# Side-chain swaps in a minibinder against a rhodanese domain

The surface covered by this binder was a largely helical face of a rhodanese domain-containing protein from Xanthomonadales, where nonpolar and aromatic side chains lay among glutamates, arginines and glutamines. The binder, a helical miniprotein of 87 residues, met it with helices 1, 2 and 4 and nearby loops.

Target sequence: MAFRNLSPADADARARDGSLHLIDVRPSEERSIASAPVTYQGFEDGGLERLLALPKDTPLAFLCHRGGRSAQAAMYFAQQGFSELYNVVGGIDAWSLQVDPTIPRY

Starting binder sequence: RDMALRVAREAREFSDSPYARYLRHKAVIAVMGFAAEIDRLDEADFDRVAREILDELRERIARPGGRYRPDEDFEELSRAVRRILAR

Here is the predicted structure of the unmutated complex.
């Protein structure tokens, strides 16, 4: 199993307590529409390289719009040797519904 | 060799418009979805696939009147990557 599923609520809690890095894999244009508190924002400006340089046992969770792109990112990081990986089920859309209704849906 | 990094680095040379950065980002994620297939390519096929993906991205960036379609743009780029790999 390359990654595990994680609810938006659990992702929020674990990002806040520092037990994982929460990564928004959407481009900045989508992040400007709707944002959640994340550890890392996107892969731009050397962001992908910096994430790949982290210790391979670093817990990473990936967030996108609805869970598809982030699952692909999680599989890619598994192939790069990362051993504790999560996909946020339903992405920022589910986060808006389940955690913070002030986040707009799109 | 890493296709996601190759695309991320080389596509910076096309354009730095907000739309170009957006599509570049989508293409990077799209290739991540095919990492196992890409890993099996020999070096000549890896280089050919990289060039074809970058050509597809360049063409899409150059289209006049481009609109941001967050899920559709990703799906279209992913289908393009799949087609390129099937050759």
């Amino acid at each position: 199993m390359a990654f595990r599923n994680l609810s938006p609520a659990d992702a929020d809690a674990r990002a806040r307590d520092g037990s994982l890095h929460l990564i928004d894999v959407r481009p900045s244009e989508e992040r400007s529409i709707a944002s959640a508190p994340v550890t890392y924002q996107g892969f731009e400006d050397g962001g992908l390289e910096r994430l790949l340089a982290l210790p391979k046992d670093t817990p990473l969770a990936f967030l996108c719009h609805r869970g598809g792109r982030s699952a692909q990112a999680a599989m890619y990081f598994a192939q790069q040797g990362f051993s504790e990986l999560y996909n946020v089920v339903g992405g920022i859309d589910a986060w808006s519904l389940q955690v913070d209704p002030t986040i707009p849906r799109y | 060799r890493d296709m996601a990094l190759r695309v991320a680095r080389e596509a910076r040379e096309f354009s730095d418009s907000p739309y170009a950065r957006y599509l570049r980002h989508k293409a990077v994620i799209a290739v991540m979805g095919f990492a196992a297939e890409i890993d099996r390519l020999d070096e000549a096929d890896f280089d050919r696939v990289a060039r074809e993906i970058l050509d597809e991205l360049r063409e899409r960036i150059a289209r006049p009147g481009g609109r941001y379609r967050p899920d559709e743009d990703f799906e279209e780029l992913s289908r393009a990557v799949r087609r390129i790999l099937a050759r």

All structures and outcomes here were computed predictions, and none was measured at the bench. Each variant was built from and compared with the parent, meaning the best design at that point. Residues belong to the binder unless marked as the target's.

## Helix 2 and the flanking aspartates

M32G/D39Y gave a large predicted loss. On helix 2, M32 had nestled against target F43, L48, A73 and Y76, whereas glycine only grazed target Q72 and Y76. Position 39 hardly reached target Q79 with either side chain, so uncovering the nonpolar patch was the likelier cause. A new hydrogen bond from H25 to the backbone of target F43 did not compensate.

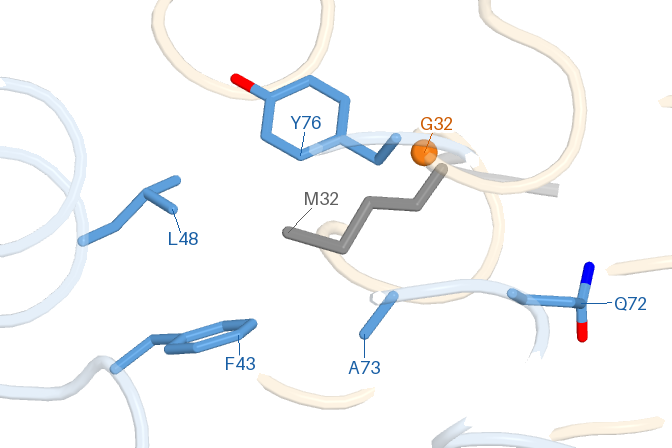
M32G, with the old side chain in gray, the new residue in orange, and target F43, L48, Q72, A73 and Y76 in blue. Here and below, any dashes link polar atoms that lie close in one sampled model; the description keeps to bonds found in a majority of the models.

Predicted affinity fell with A30L/D71L. On helix 4, D71 had formed a hydrogen bond to target H65 and a salt bridge with target R69, neither of which leucine can supply. L30 on helix 2 found no lasting contact, and K26, P70 and F74 each lost some packing. Removing the carboxylate probably contributed.

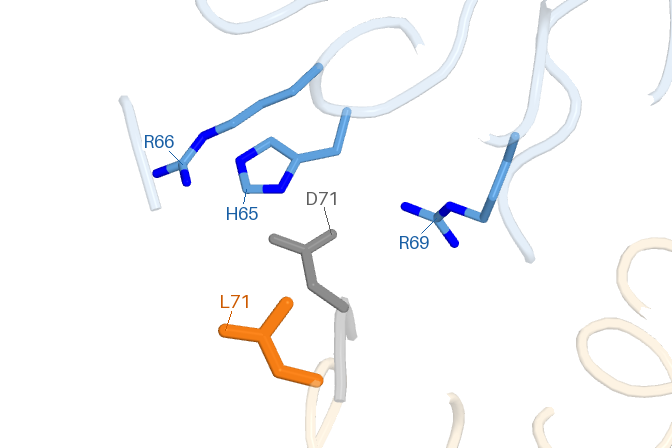
D71L beside target H65, R66 and R69.

M32R/A36Y was predicted to be severely damaging, and the binder could no longer be placed reliably. In the parent's pose, arginine would bring a charge into methionine's nonpolar site. Tyrosine would also add bulk farther along helix 2, where the A36 backbone had hydrogen-bonded to target Q79.

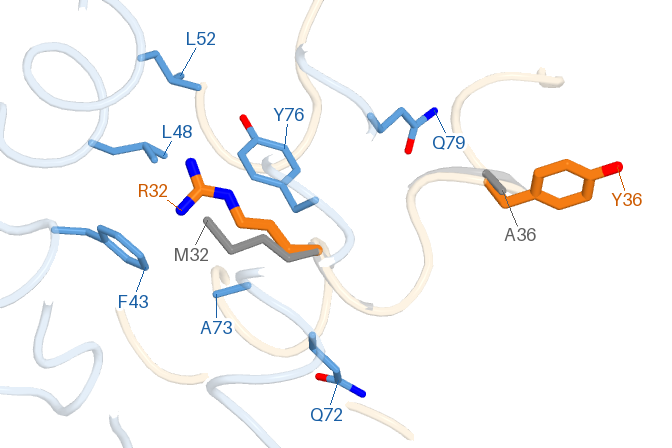
M32R/A36Y laid onto the parent's pose, near target F43, L48, Y76 and Q79.

D2E/D71E was predicted to weaken binding. Loop residue E2 kept the hydrogen bond and packing with target Y76, and E71 still engaged target H65 and R69. R12 even gained a salt bridge with target D45, so the contacts did not explain the loss.

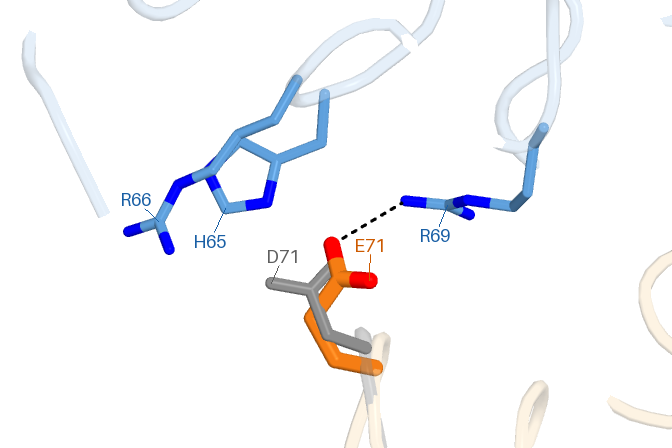
D71E with target H65, R66 and R69.

## Helices 1 and 2 along the acidic rim

F14L/H25E brought a predicted gain and became the parent. Position 14 on helix 1 had no steady contact before or after. On helix 2, H25 had rested against target R26 and P27, while E25 lay against target P27 and E44. This put like charges close together, leaving no clear reason for the gain.

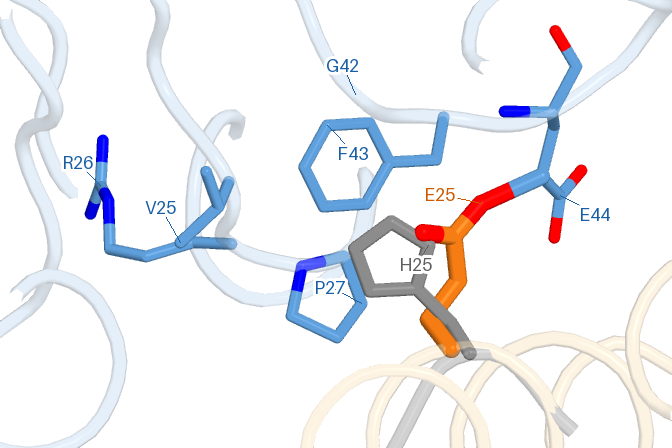
H25E among target V25, R26, P27, F43 and E44.

With L5D/F74L, predicted affinity fell sharply, and no dependable binding arrangement emerged. L5 on helix 1 had packed against target L48, E49 and L52, a setting of leucines and negative charge that should suit aspartate poorly. F74 on helix 4 had lain against target R69, and its replacement may also have mattered.

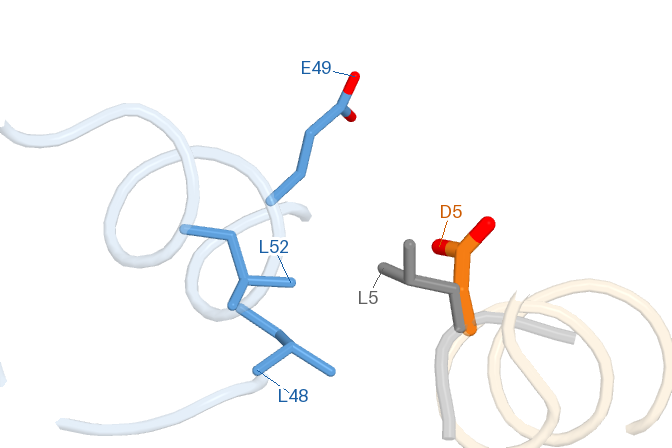
L5D facing target L48, E49 and L52.

E25N/A35V was predicted to strengthen binding and was carried forward. Neutral N25 removed the negative charge beside target E44, stayed against target P27 and hydrogen-bonded to the backbone of target V25. Farther along helix 2, V35 packed against target Y76 and Q79, which alanine had only brushed. Either swap could have helped, even though K26 lost its packing with target P27.

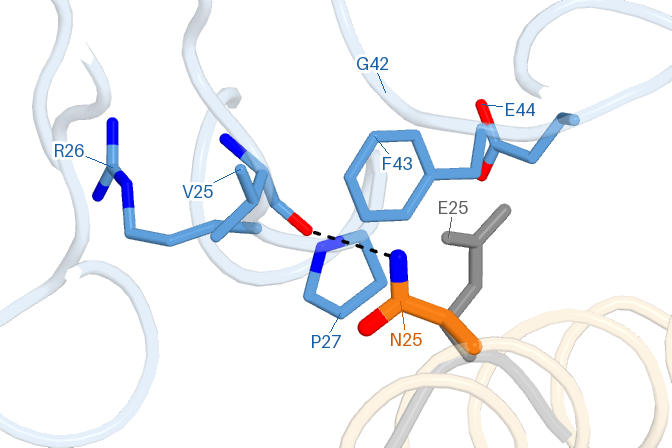
E25N near target V25, P27 and E44.

R12K/R21Y left predicted affinity essentially unchanged, and the parent stayed. K12 on helix 1 formed a salt bridge with target D45, which arginine had scarcely reached. Y21 on helix 2 packed against target P27 and E44 and hydrogen-bonded to the latter, where R21 had made no steady contact. These rim contacts may have been worth little more than the interactions with water they replaced.

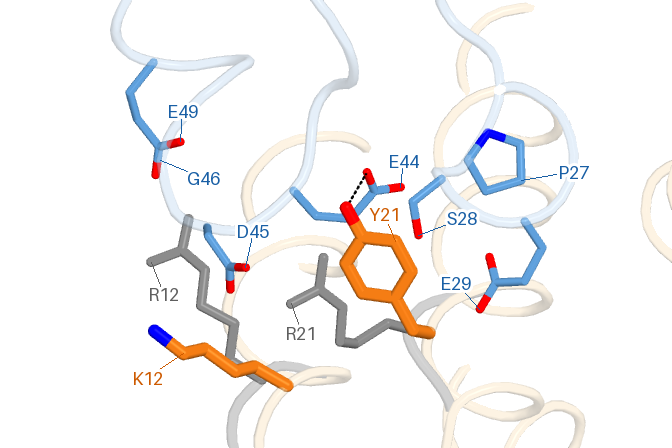
R12K/R21Y with target P27, E44, D45 and G46.

Predicted affinity rose with A8L/K26L, which became the parent. L8 reached from helix 1 to target L48, where alanine had made no lasting contact. On helix 2, K26 had paired with target E30 but also sat near the positive target R69, whereas L26 packed against target P27 and R69. Added nonpolar contact and relief of repulsion plausibly outweighed the lost salt bridge. Elsewhere, R24 gained a salt bridge with target E44 and D39 a hydrogen bond to target Q79, while D71 lost a salt bridge with target R66.

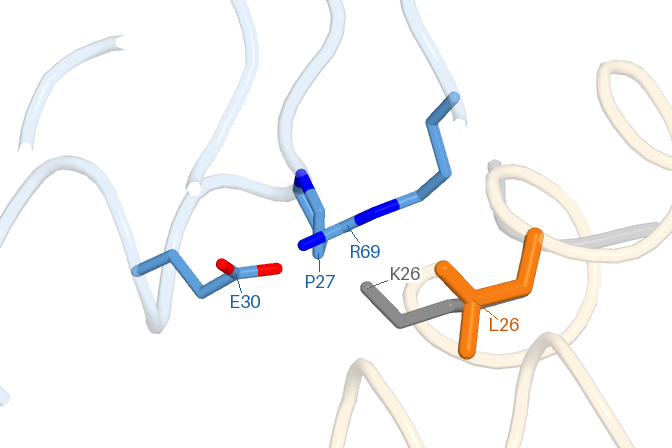
K26L beside target P27, E30 and R69.

## The nonpolar patch and its borders

Y22K/D39F produced a predicted loss. Both swaps lay on helix 2. K22 still touched target P27 and E29 as tyrosine had, but F39 gave up the hydrogen bond to target Q79 and scarcely reached it. Loop residue Y68 also shifted from target E29 to target E30. The missing hydrogen bond was one possible cause.

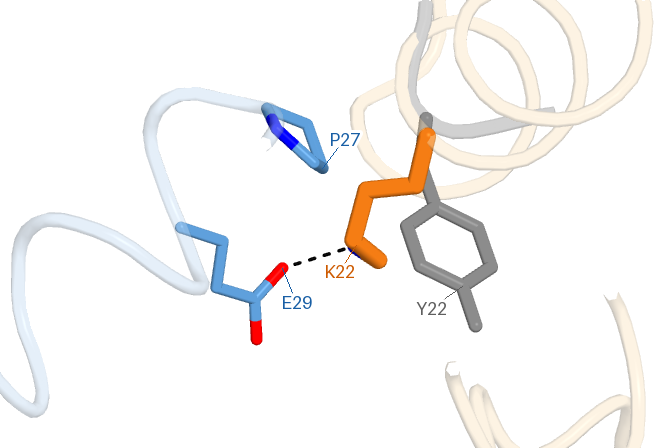
Y22K next to target P27 and E29.

I29F/M32I was predicted to weaken binding greatly. On helix 2, F29 kept isoleucine's partners, target V25, F43 and R69. I32, however, touched target Q72 and Y76 and no longer packed against target F43, L48 or A73. The shorter, branched side chain apparently lacked methionine's reach, although the bulk of F29 could also have contributed.

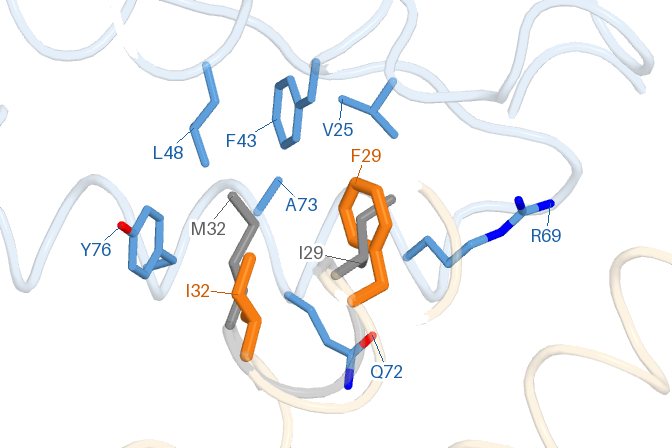
I29F/M32I among target V25, F43, L48, R69, A73 and Y76.

R21H/F74S was predicted to be tolerated, with no real change, and was not kept. H21 lost the salt bridge that R21 made with target D45 in this parent. S74 still touched target R69, while I29 and S78 picked up contacts with target Q72. Neither that salt bridge nor the aromatic ring seemed essential, which pointed toward L5D as the main problem in L5D/F74L.

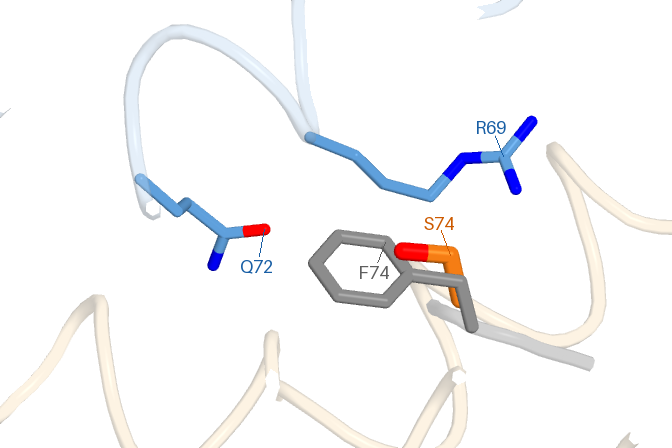
F74S with target R69 and Q72.

For A4I/M32R, predicted affinity was far lower, and the binder's placement became uncertain. A4 on helix 1 had sat against target Y76, where isoleucine might crowd. Since both variants carrying R32 lost a reliable pose, charge in the nonpolar patch was the simpler explanation.

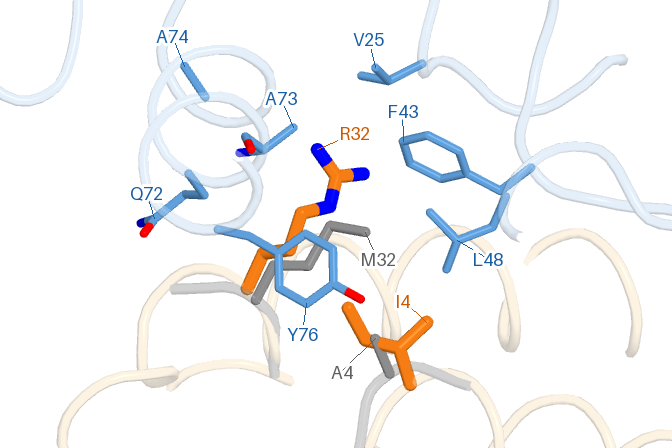
A4I/M32R laid onto the parent's pose, near target F43, L48, A73 and Y76.

Y22M/Y68K made no appreciable difference to predicted affinity, so the parent was retained. M22 kept contact with target P27, but both positions let go of target E29. P18 and R21 engaged that glutamate instead, perhaps making up for the tyrosines.

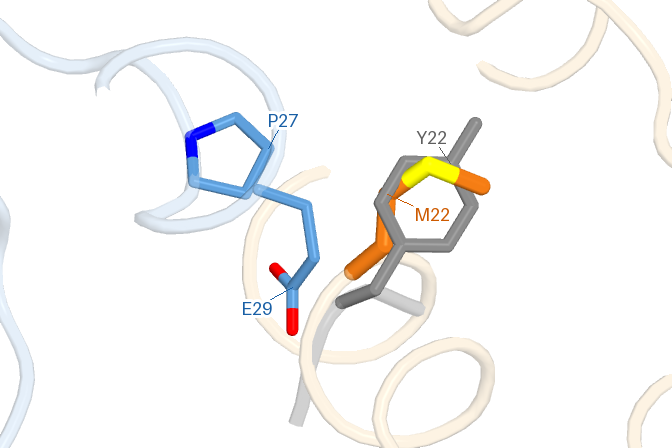
Y22M beside target P27 and E29.

A large predicted loss followed M32I/G33T. Again I32 met target Q72 and Y76 and missed target F43, L48 and A73. Its helix 2 neighbor T33 packed against target Q72, but A4, R24 and V35 each lost an interaction. The repeated pattern suggested that position 32 needed the proper shape as well as nonpolar character.

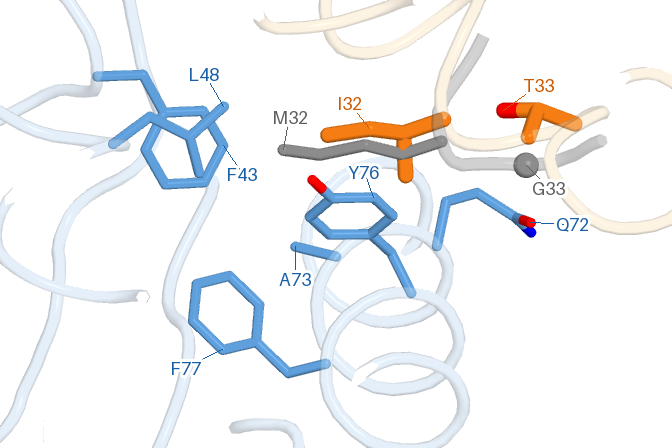
M32I/G33T among target F43, L48, Q72, A73 and Y76.

L8F/R24Y was predicted to be damaging. F8 lay against target F43 and E44 instead of target L48, and Y24 on helix 2 lost arginine's salt bridge with target E44 without finding another partner. The hydrogen bond from D39 to target Q79 also disappeared. Either swap could have been responsible.

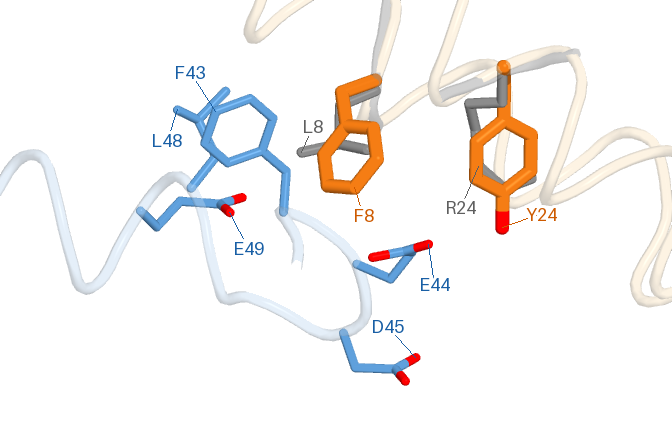
L8F/R24Y near target F43, E44 and L48.

## The interface as a whole

The best design was the parent established by A8L/K26L, and it differed from the start by A8L/F14L/H25N/K26L/A35V. Its predicted affinity was far higher than the starting binder's, and its interface was modelled with confidence.

Final binder sequence: RDMALRVLREARELSDSPYARYLRNLAVIAVMGFVAEIDRLDEADFDRVAREILDELRERIARPGGRYRPDEDFEELSRAVRRILAR

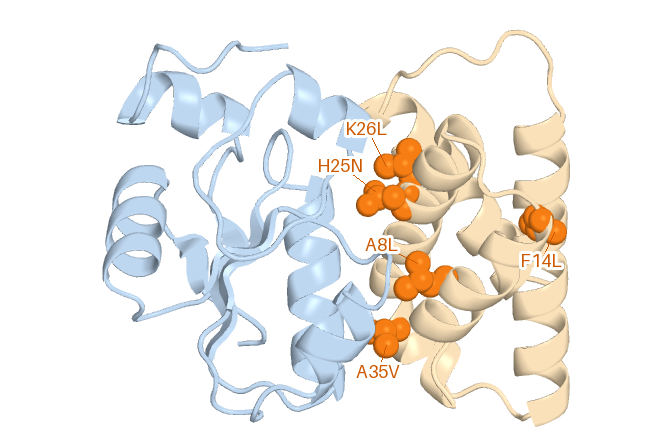
The final complex, with the target in pale blue, the binder in pale orange and the side chains that differ from the start as orange spheres.

The predictions favored a binder centered on a long, flexible, nonpolar side chain, M32, against target F43, L48, A73 and Y76. Every variant with glycine, isoleucine or arginine there suffered a large predicted loss, although swaps always came in pairs and individual roles remained inferences. Around this center, the favored design placed L5 and L8 against target L48, I29 against target F43, V35 against target Y76 and Q79, and an uncharged L26 against target P27 and R69.

At the borders, the predictions favored a neutral hydrogen-bonding N25 by the backbone of target V25. They also favored keeping D71 by target H65 and R69, R24 by target E44 and D39 by target Q79. Positions 12, 21 and 68 appeared more forgiving, as did methionine at 22 and serine at 74. The changes to avoid were putting charge into the nonpolar contacts at 5 or 32, shortening or branching residue 32, and trading the polar partners at 24, 39 or 71 for leucine or aromatic rings.